The target was a bacterial selenium-binding protein, possibly just one domain of it. The site was a largely hydrophobic stretch of beta strands and the loops around them, and the binder was a 65-residue minibinder built on strands of its own. Every structure and binding effect described here was a computer prediction rather than a measurement.

Target sequence: MAHACCGPGYASPEVAMKAEREKILYTIALYTGTGIEEPDYLATIDVDPDSSTYSQVIHRLPMPYIGDELHHFGWNTCSSCHNDTSKSRRFLVIPGIRSSRIYIVDTADAKAPEIHKVIEPEEIREKTNLTAPHTVHCLADGHVMVSMLGDREGNGPGGFLLLDENFDIAGSYLLQIDCDTENGGLRINENFYVDFGQEPAGPSRAHEMRYPGGDSTSDIWV

Starting binder: SPFDDEDFFIFIMENDFKSDGRDYYLEAKVYEKDNKIYIKVTVTDEEGKETIYYLIDGKLVGKES

Predicted starting complex, target first:
Amino acid sequence: MAHACCGPGYASPEVAMKAEREKILYTIALYTGTGIEEPDYLATIDVDPDSSTYSQVIHRLPMPYIGDELHHFGWNTCSSCHNDTSKSRRFLVIPGIRSSRIYIVDTADAKAPEIHKVIEPEEIREKTNLTAPHTVHCLADGHVMVSMLGDREGNGPGGFLLLDENFDIAGSYLLQIDCDTENGGLRINENFYVDFGQEPAGPSRAHEMRYPGGDSTSDIWV
Amino acid sequence: SPFDDEDFFIFIMENDFKSDGRDYYLEAKVYEKDNKIYIKVTVTDEEGKETIYYLIDGKLVGKES
């Protein structure tokens, strides 16, 4: 289990140095793209130097589908949540870039993680017009931000998906570039939208906002 | 400003895409400070010309080209 004694991070360097050494490492193993018709899996590796299984894969969690192409994954919470025991590094958020499926994996049993939730690509597309999840990062308020490389048709530039602390879709940013030859522009669809469109003569300004933000990091291993 | 301070950087999105038959490269650097999300979006065209968009909580607050 990759966690500190005081919640999802360390309060100080001194506290961090006293924390129990990490004994588990998680990594992704891919079959997608190899020609082998097997699901990608999450590998659990024993990194306890005193263990008889040190540096060996001790558990494999295959995904229930083939062809996801699992990608960058991260914890549901970040180090900015020091001393908040209600937010713990328990769940891994694992995107499948090719399938657009997102897996939530519960590591309560650190040596035998299991699937907690599957966010289906149809729901993501319908609610956000986004596909191809790529990189994951936790936010200080307990949300998780996921970069998305495509719109519902797979075309860039893409945007960002927001998940709440229960891993329900909480919001999105769809980036659109109106790159016609006369005026280029950036638009953000869904909740925060500024359309440059055909800009007549120069830069435009936005001057107000409201957002539930915070600080975040993603830690997967030692 | 968080856009100039990598201590607030949390992650990056990079993407190649086509629009109107032209190739573009997008880089979106994401920063988090004081419950706000800052995104610096750099779009590079085929000639290497960069346009930079500055977003705070999803709202455009500046643009450079």

In the starting model, the binder's first strand ran from the target's His137, past Ser147 and Phe160, to the loop around Pro157. Its other strands covered target residues including Met145, Tyr173, Ile177 and Leu186. A script chose the swaps, and each trial was compared with the baseline, meaning the best design so far.

The first trial combined F11L, I12L and Y53M. The binder's Phe11 had rested against the target's Thr135, His137, Met145, Ser147 and Phe160, while Ile12 grazed Thr135 and Tyr53 lay on Gly185 and Leu186. Checked in silico, the set looked like a large downgrade. Leu11 found no stable contact, Leu12 met the target's Met145 and Phe160, and Met53 touched Ile188. The binder shifted and its Ile10 lost a backbone hydrogen bond to the target's His137. Removing the ring at 11 may have unseated the strand, though no swap was tested alone.

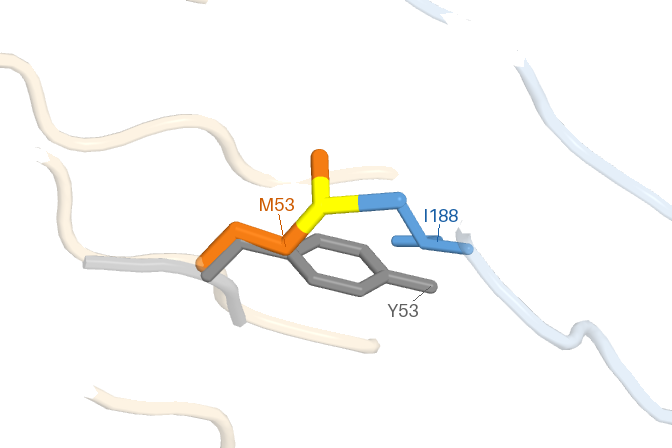
Y53M near the target's Ile188, with the old binder laid onto the new pose, the old side chain gray, the new one orange and target residues blue. Only one of the repeated predictions is pictured each time, with dashes for its possible hydrogen bonds; the description keeps to bonds found in a majority of the models.

Next came M13I. The binder's Met13 had reached across the target's Ser147, Leu149, Gly158, Gly159 and Phe160. The predicted binding outcome, relative to the baseline, was a large loss. Ile13 kept only Ser147 and Phe160, and the binder moved, pulling its Asn15 side chain off the target's Leu149. Isoleucine branches right beside the backbone, which probably suited this spot poorly despite its hydrophobicity.

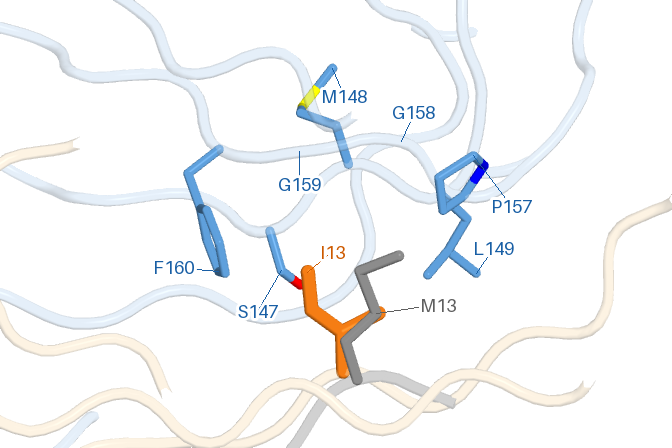
M13I with the target's Ser147, Leu149, Gly158, Gly159 and Phe160.

I10D changed a binder residue that both leaned on the target's His137 and made a backbone hydrogen bond to it. In the model, the swap rendered the binder far less sticky. No reliable pose emerged, so there were no new contacts to read. Aspartate is charged and a poor strand former, so it may have disturbed the backbone pairing.

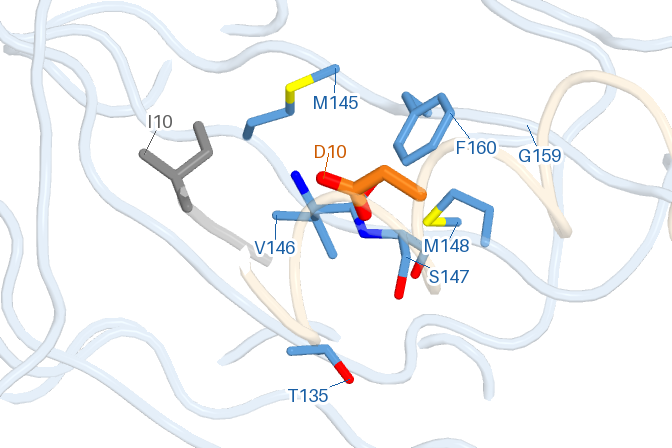
I10D, laid onto the earlier design's pose, near the target's Thr135, Met145 and Ser147.

F17Q replaced the binder ring lying on the target's Gly156, Pro157 and Ile177. Applied to the baseline, it yielded a much looser predicted binder. Gln17 still touched those residues and even added a hydrogen bond to the Ile177 backbone, while the shifted binder gained a salt bridge from its Lys59 to the target's Glu190. The contacts alone did not explain the drop, but an amide may be a poor substitute for a flat ring against glycine and proline.

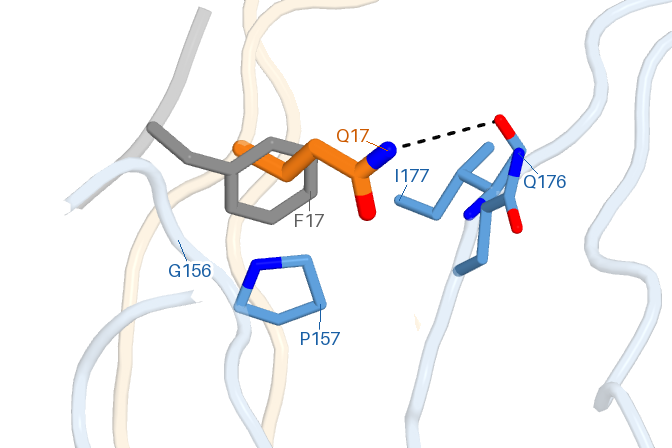
F17Q with the target's Gly156, Pro157 and Ile177.

The following trial made I12V, F17L and V30F together. The binder's Ile12 had only brushed the target's Thr135, Phe17 covered Gly156, Pro157 and Ile177, and Val30 sat on Met145 and Phe160. On computational checking, this looked like a major downgrade. The binder had no dependable placement. Crowding at 30 or the missing ring at 17 could have been responsible, but the effects could not be separated.

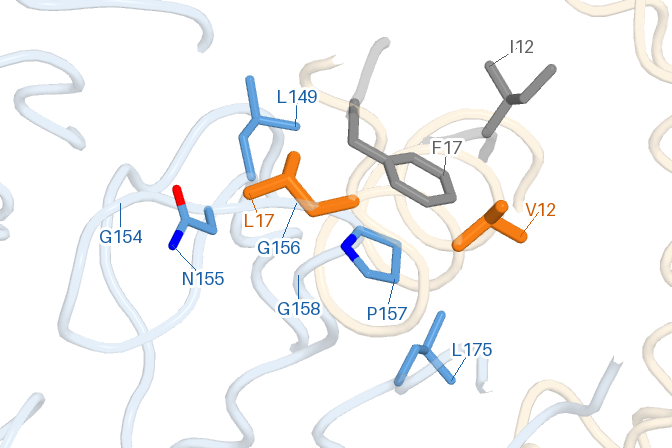
F17L and I12V, laid onto the earlier design's pose, with the target's Leu149, Gly156 and Pro157.

D57L altered a binder loop residue that hardly reached the target's Tyr173. Against the baseline, the computed outcome was a loss. Leu57 only skimmed Tyr173 and Tyr211, and the binder shifted, taking its Ala28 off the target's Phe160 and its Ile39 off Tyr173. Aspartate often stabilizes turns, so the cost may have come through the shape of the loop.

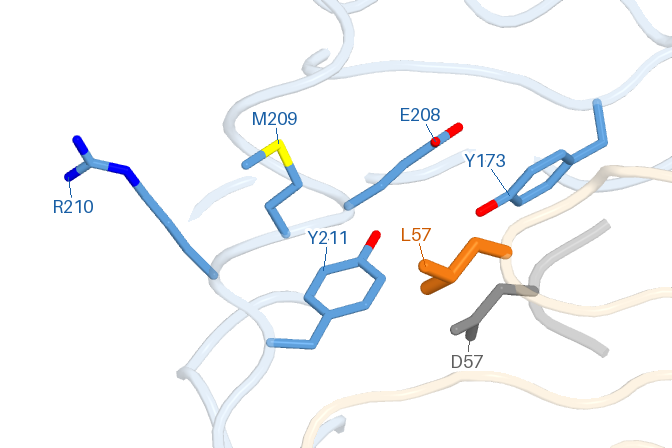
D57L near the target's Tyr173 and Tyr211.

Y53F removed the hydroxyl from the binder's Tyr53, which had lain on the target's Gly185 and Leu186. The swap rendered the modelled binder far stickier. Phe53 settled against Ile177, Leu186, Arg187 and Ile188. The pose adjusted so that the binder's Tyr24, Val43 and Thr51 also met the target's Leu186, although Val41 left it and Leu55 left Ile188. Without a hydroxyl needing water or a partner, the ring could probably sink further among these mostly greasy side chains. This design became the baseline.

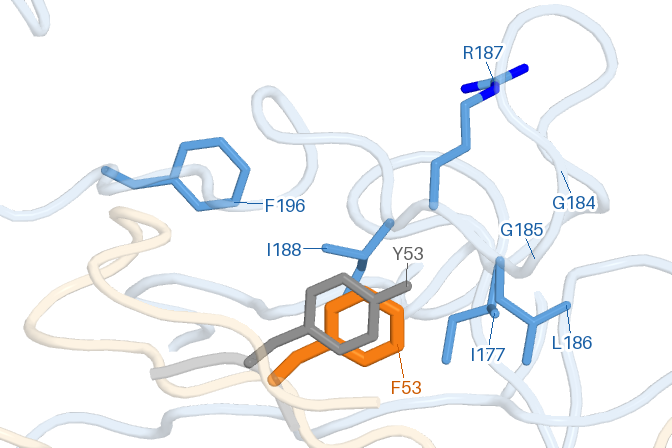
Y53F with the target's Ile177, Leu186, Arg187 and Ile188.

I39E put a charge where the binder's Ile39 had contacted the target's Phe160 and Tyr173. It yielded a binder predicted to be much looser. Glu39 kept Phe160 but lost Tyr173, and the binder's Ala28 also came away from Phe160. Burying a carboxylate beside aromatic rings was the likely cost, and a new hydrogen bond from the binder's Ser19 to the target's Cys179 backbone did not make up for it.

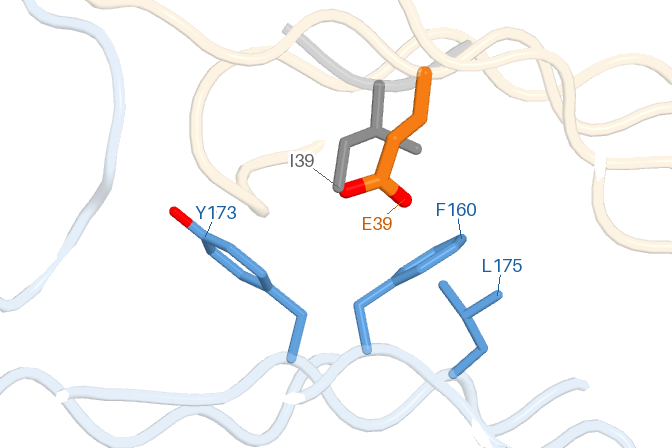
I39E with the target's Phe160, Tyr173 and Leu175.

Y24F, N35H and G58P went in together. The binder's Tyr24 had touched the target's Leu186, Asn35 grazed Ala140 and Asp141, and Gly58 hovered near Tyr173, Glu190, Phe192 and Tyr193. Checked in silico, the trio looked like a downgrade. Phe24 added the target's Cys179, His35 stayed peripheral, and Pro58 pressed on Tyr173, which the binder's Ile39 lost as the pose moved. Proline may have constrained a loop that needed glycine's freedom, though that swap was not isolated.

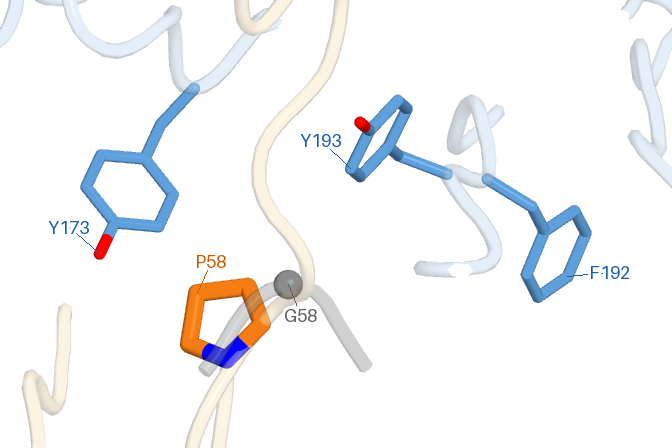
G58P with the target's Tyr173, Phe192 and Tyr193.

Another trial combined F17M, V30S and D57T. The binder's Phe17 had covered the target's Gly156, Pro157 and Ile177, Val30 met Met145 and Phe160, and Asp57 lightly touched Tyr173 and Tyr193. The predicted outcome next to the baseline was a heavy loss. The model could not place the binder with confidence. Serine at 30 plausibly left hydrophobic surface poorly covered, but either of the other swaps could have contributed.

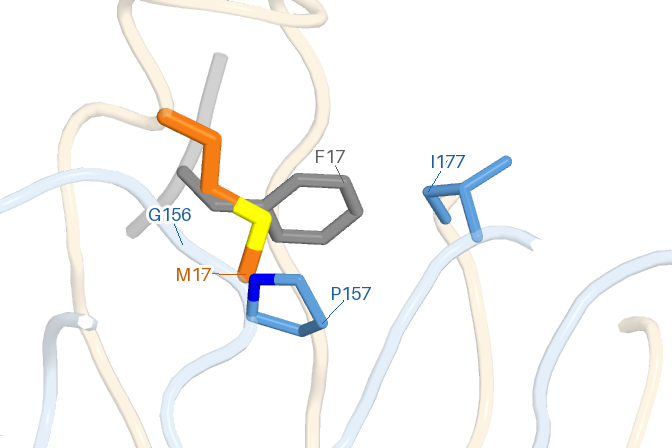
F17M with the target's Gly156, Pro157 and Ile177.

M13N returned to the binder's Met13, which in this baseline lay on the target's Ser147, Leu149, Gly159 and Phe160. The swap was predicted to make the binder much less sticky. Asn13 retained only Ser147. The binder slid, its Phe11 left the target's Thr135 and His137, and the backbone hydrogen bond from Ile10 disappeared. A short polar side chain apparently could not fill this space and hold the strand in place.

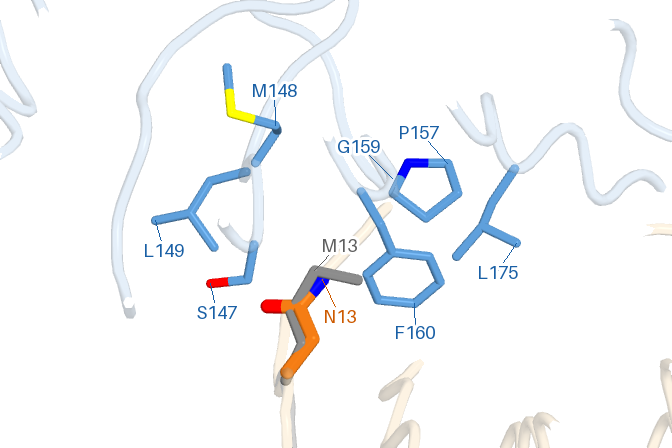
M13N with the target's Ser147, Leu149, Gly159 and Phe160.

N15Q, F17I and S19Q all fell along the binder's first strand. Asn15 had hydrogen-bonded to the backbone of the target's Leu149 and Pro157, Phe17 covered Gly156, Pro157 and Ile177, and Ser19 skimmed Ile177, Asp178 and Cys179. Together they yielded a looser binder in the prediction. Gln15 preserved the hydrogen bonds and Gln19 made new ones to the target's Ile177 backbone and Asp178, but Ile17 no longer reached Ile177. As with F17Q, added polar contacts may not have repaid the loss of the ring, though here the blame could not be assigned.

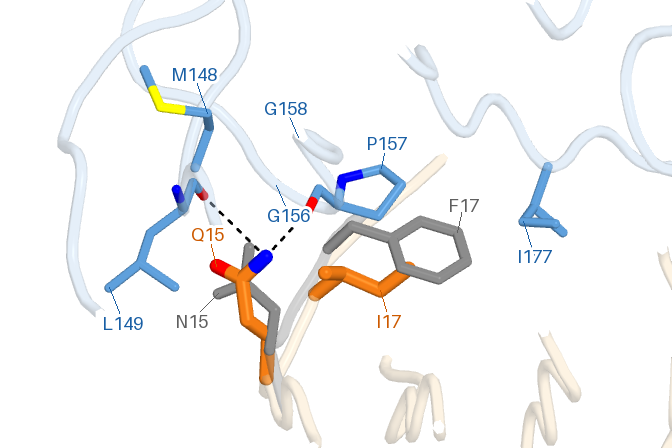
N15Q and F17I with the target's Leu149, Gly156, Pro157 and Ile177.

Then came F11I, N15R and A28F. The binder's Phe11 had occupied the patch around the target's His137, Met145 and Phe160, Asn15 bonded to the Leu149 and Pro157 backbone, and Ala28 touched Phe160. The in silico check suggested a large downgrade. Ile11 held no lasting contact, Arg15 kept only the bond to Leu149, and Phe28 met Phe160 and Leu175. The binder shifted and again lost the backbone bond from its Ile10. That echoed the F11L trial and hinted that position 11 needed its ring, although the other swaps may also have mattered.

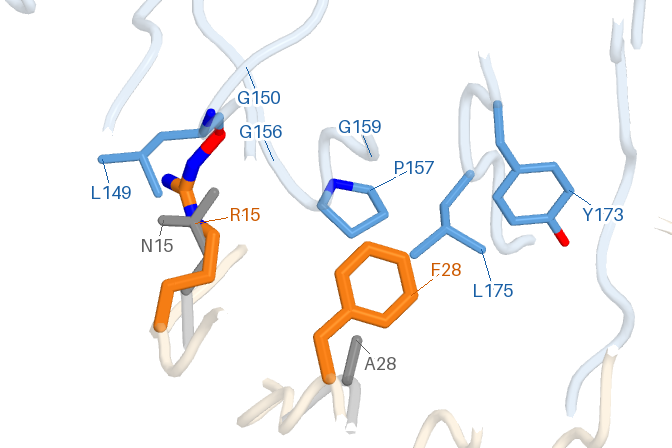
N15R and A28F with the target's Leu149, Pro157 and Leu175.

E32Y replaced a binder glutamate that lay against the target's Leu139 and Ala140 and hydrogen-bonded to the Ala140 backbone. Compared with the baseline, the computed outcome was a wash. Tyr32 touched the same residues without the hydrogen bond. At this edge of the site, the ring's packing may have been a fair trade for the bond. The baseline kept Glu32.

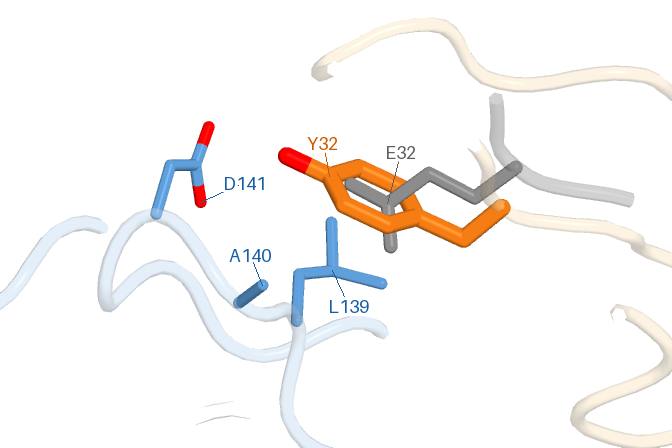
E32Y with the target's Leu139, Ala140 and Asp141.

M13L, D16T and D20E were tried as a set. The binder's Met13 had spanned the target's Ser147, Leu149, Gly159 and Phe160, Asp16 brushed Gly156, and Asp20 touched Cys179. The swaps rendered the binder stickier in the model. Leu13 kept its neighbors except Leu149, Thr16 stayed marginal, and Glu20 had no consistent contact. Meanwhile the binder's Phe11 gained the target's Val136 and Val146, and Asn15 packed against Pro157. Leucine is nonpolar, unlike asparagine, and branches further out than isoleucine, so it may have seated the strand well. Threonine's liking for strands could also have helped, and no single swap could take the credit. All three were kept.

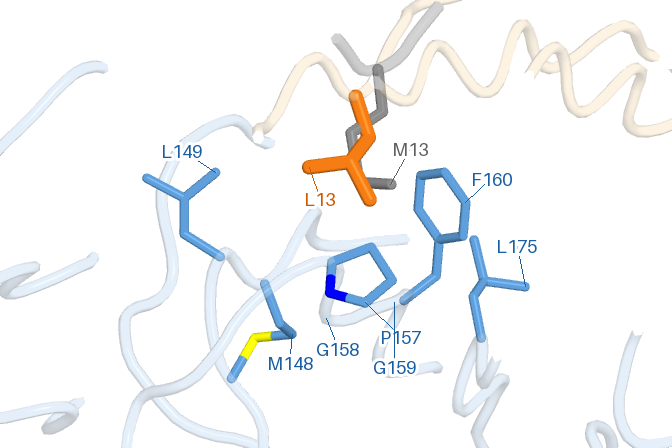
M13L with the target's Leu149, Gly159 and Phe160.

The best design therefore carried M13L, D16T, D20E and Y53F. It was predicted to bind far better than the start, with a confidently modelled interface.

Final binder: SPFDDEDFFIFILENTFKSEGRDYYLEAKVYEKDNKIYIKVTVTDEEGKETIFYLIDGKLVGKES

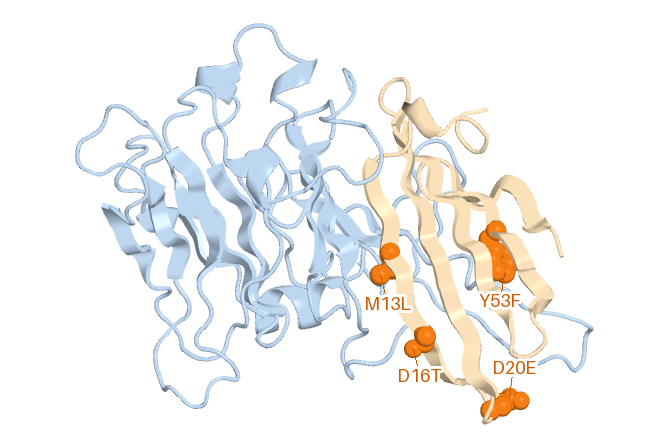
The whole final complex, with the target pale blue, the binder pale orange and side chains that differ from the start as orange spheres.

Overall, the predictions favored a well-seated first strand on the binder: Ile10 backbone-bonded to the target's His137, Phe11 over Met145 and Phe160, leucine or methionine at 13, an amide at 15 for the Leu149 and Pro157 backbone, and Phe17 on Gly156, Pro157 and Ile177. On the other strands, they favored modest nonpolar side chains at 28, 30 and 39 around the target's Phe160, with the evidence clearest for 39. Phenylalanine at 53, against the target's Leu186 and Ile188, was the one swap predicted to help on its own, while position 32 accepted glutamate or tyrosine.

The models argued against acidic residues at binder positions 10 and 39, isoleucine or asparagine at 13, and leucine at 57. Every design lacking the ring at 11 or 17 also fared worse, though mostly alongside other swaps, and extra hydrogen bonds were no guarantee of better predicted binding.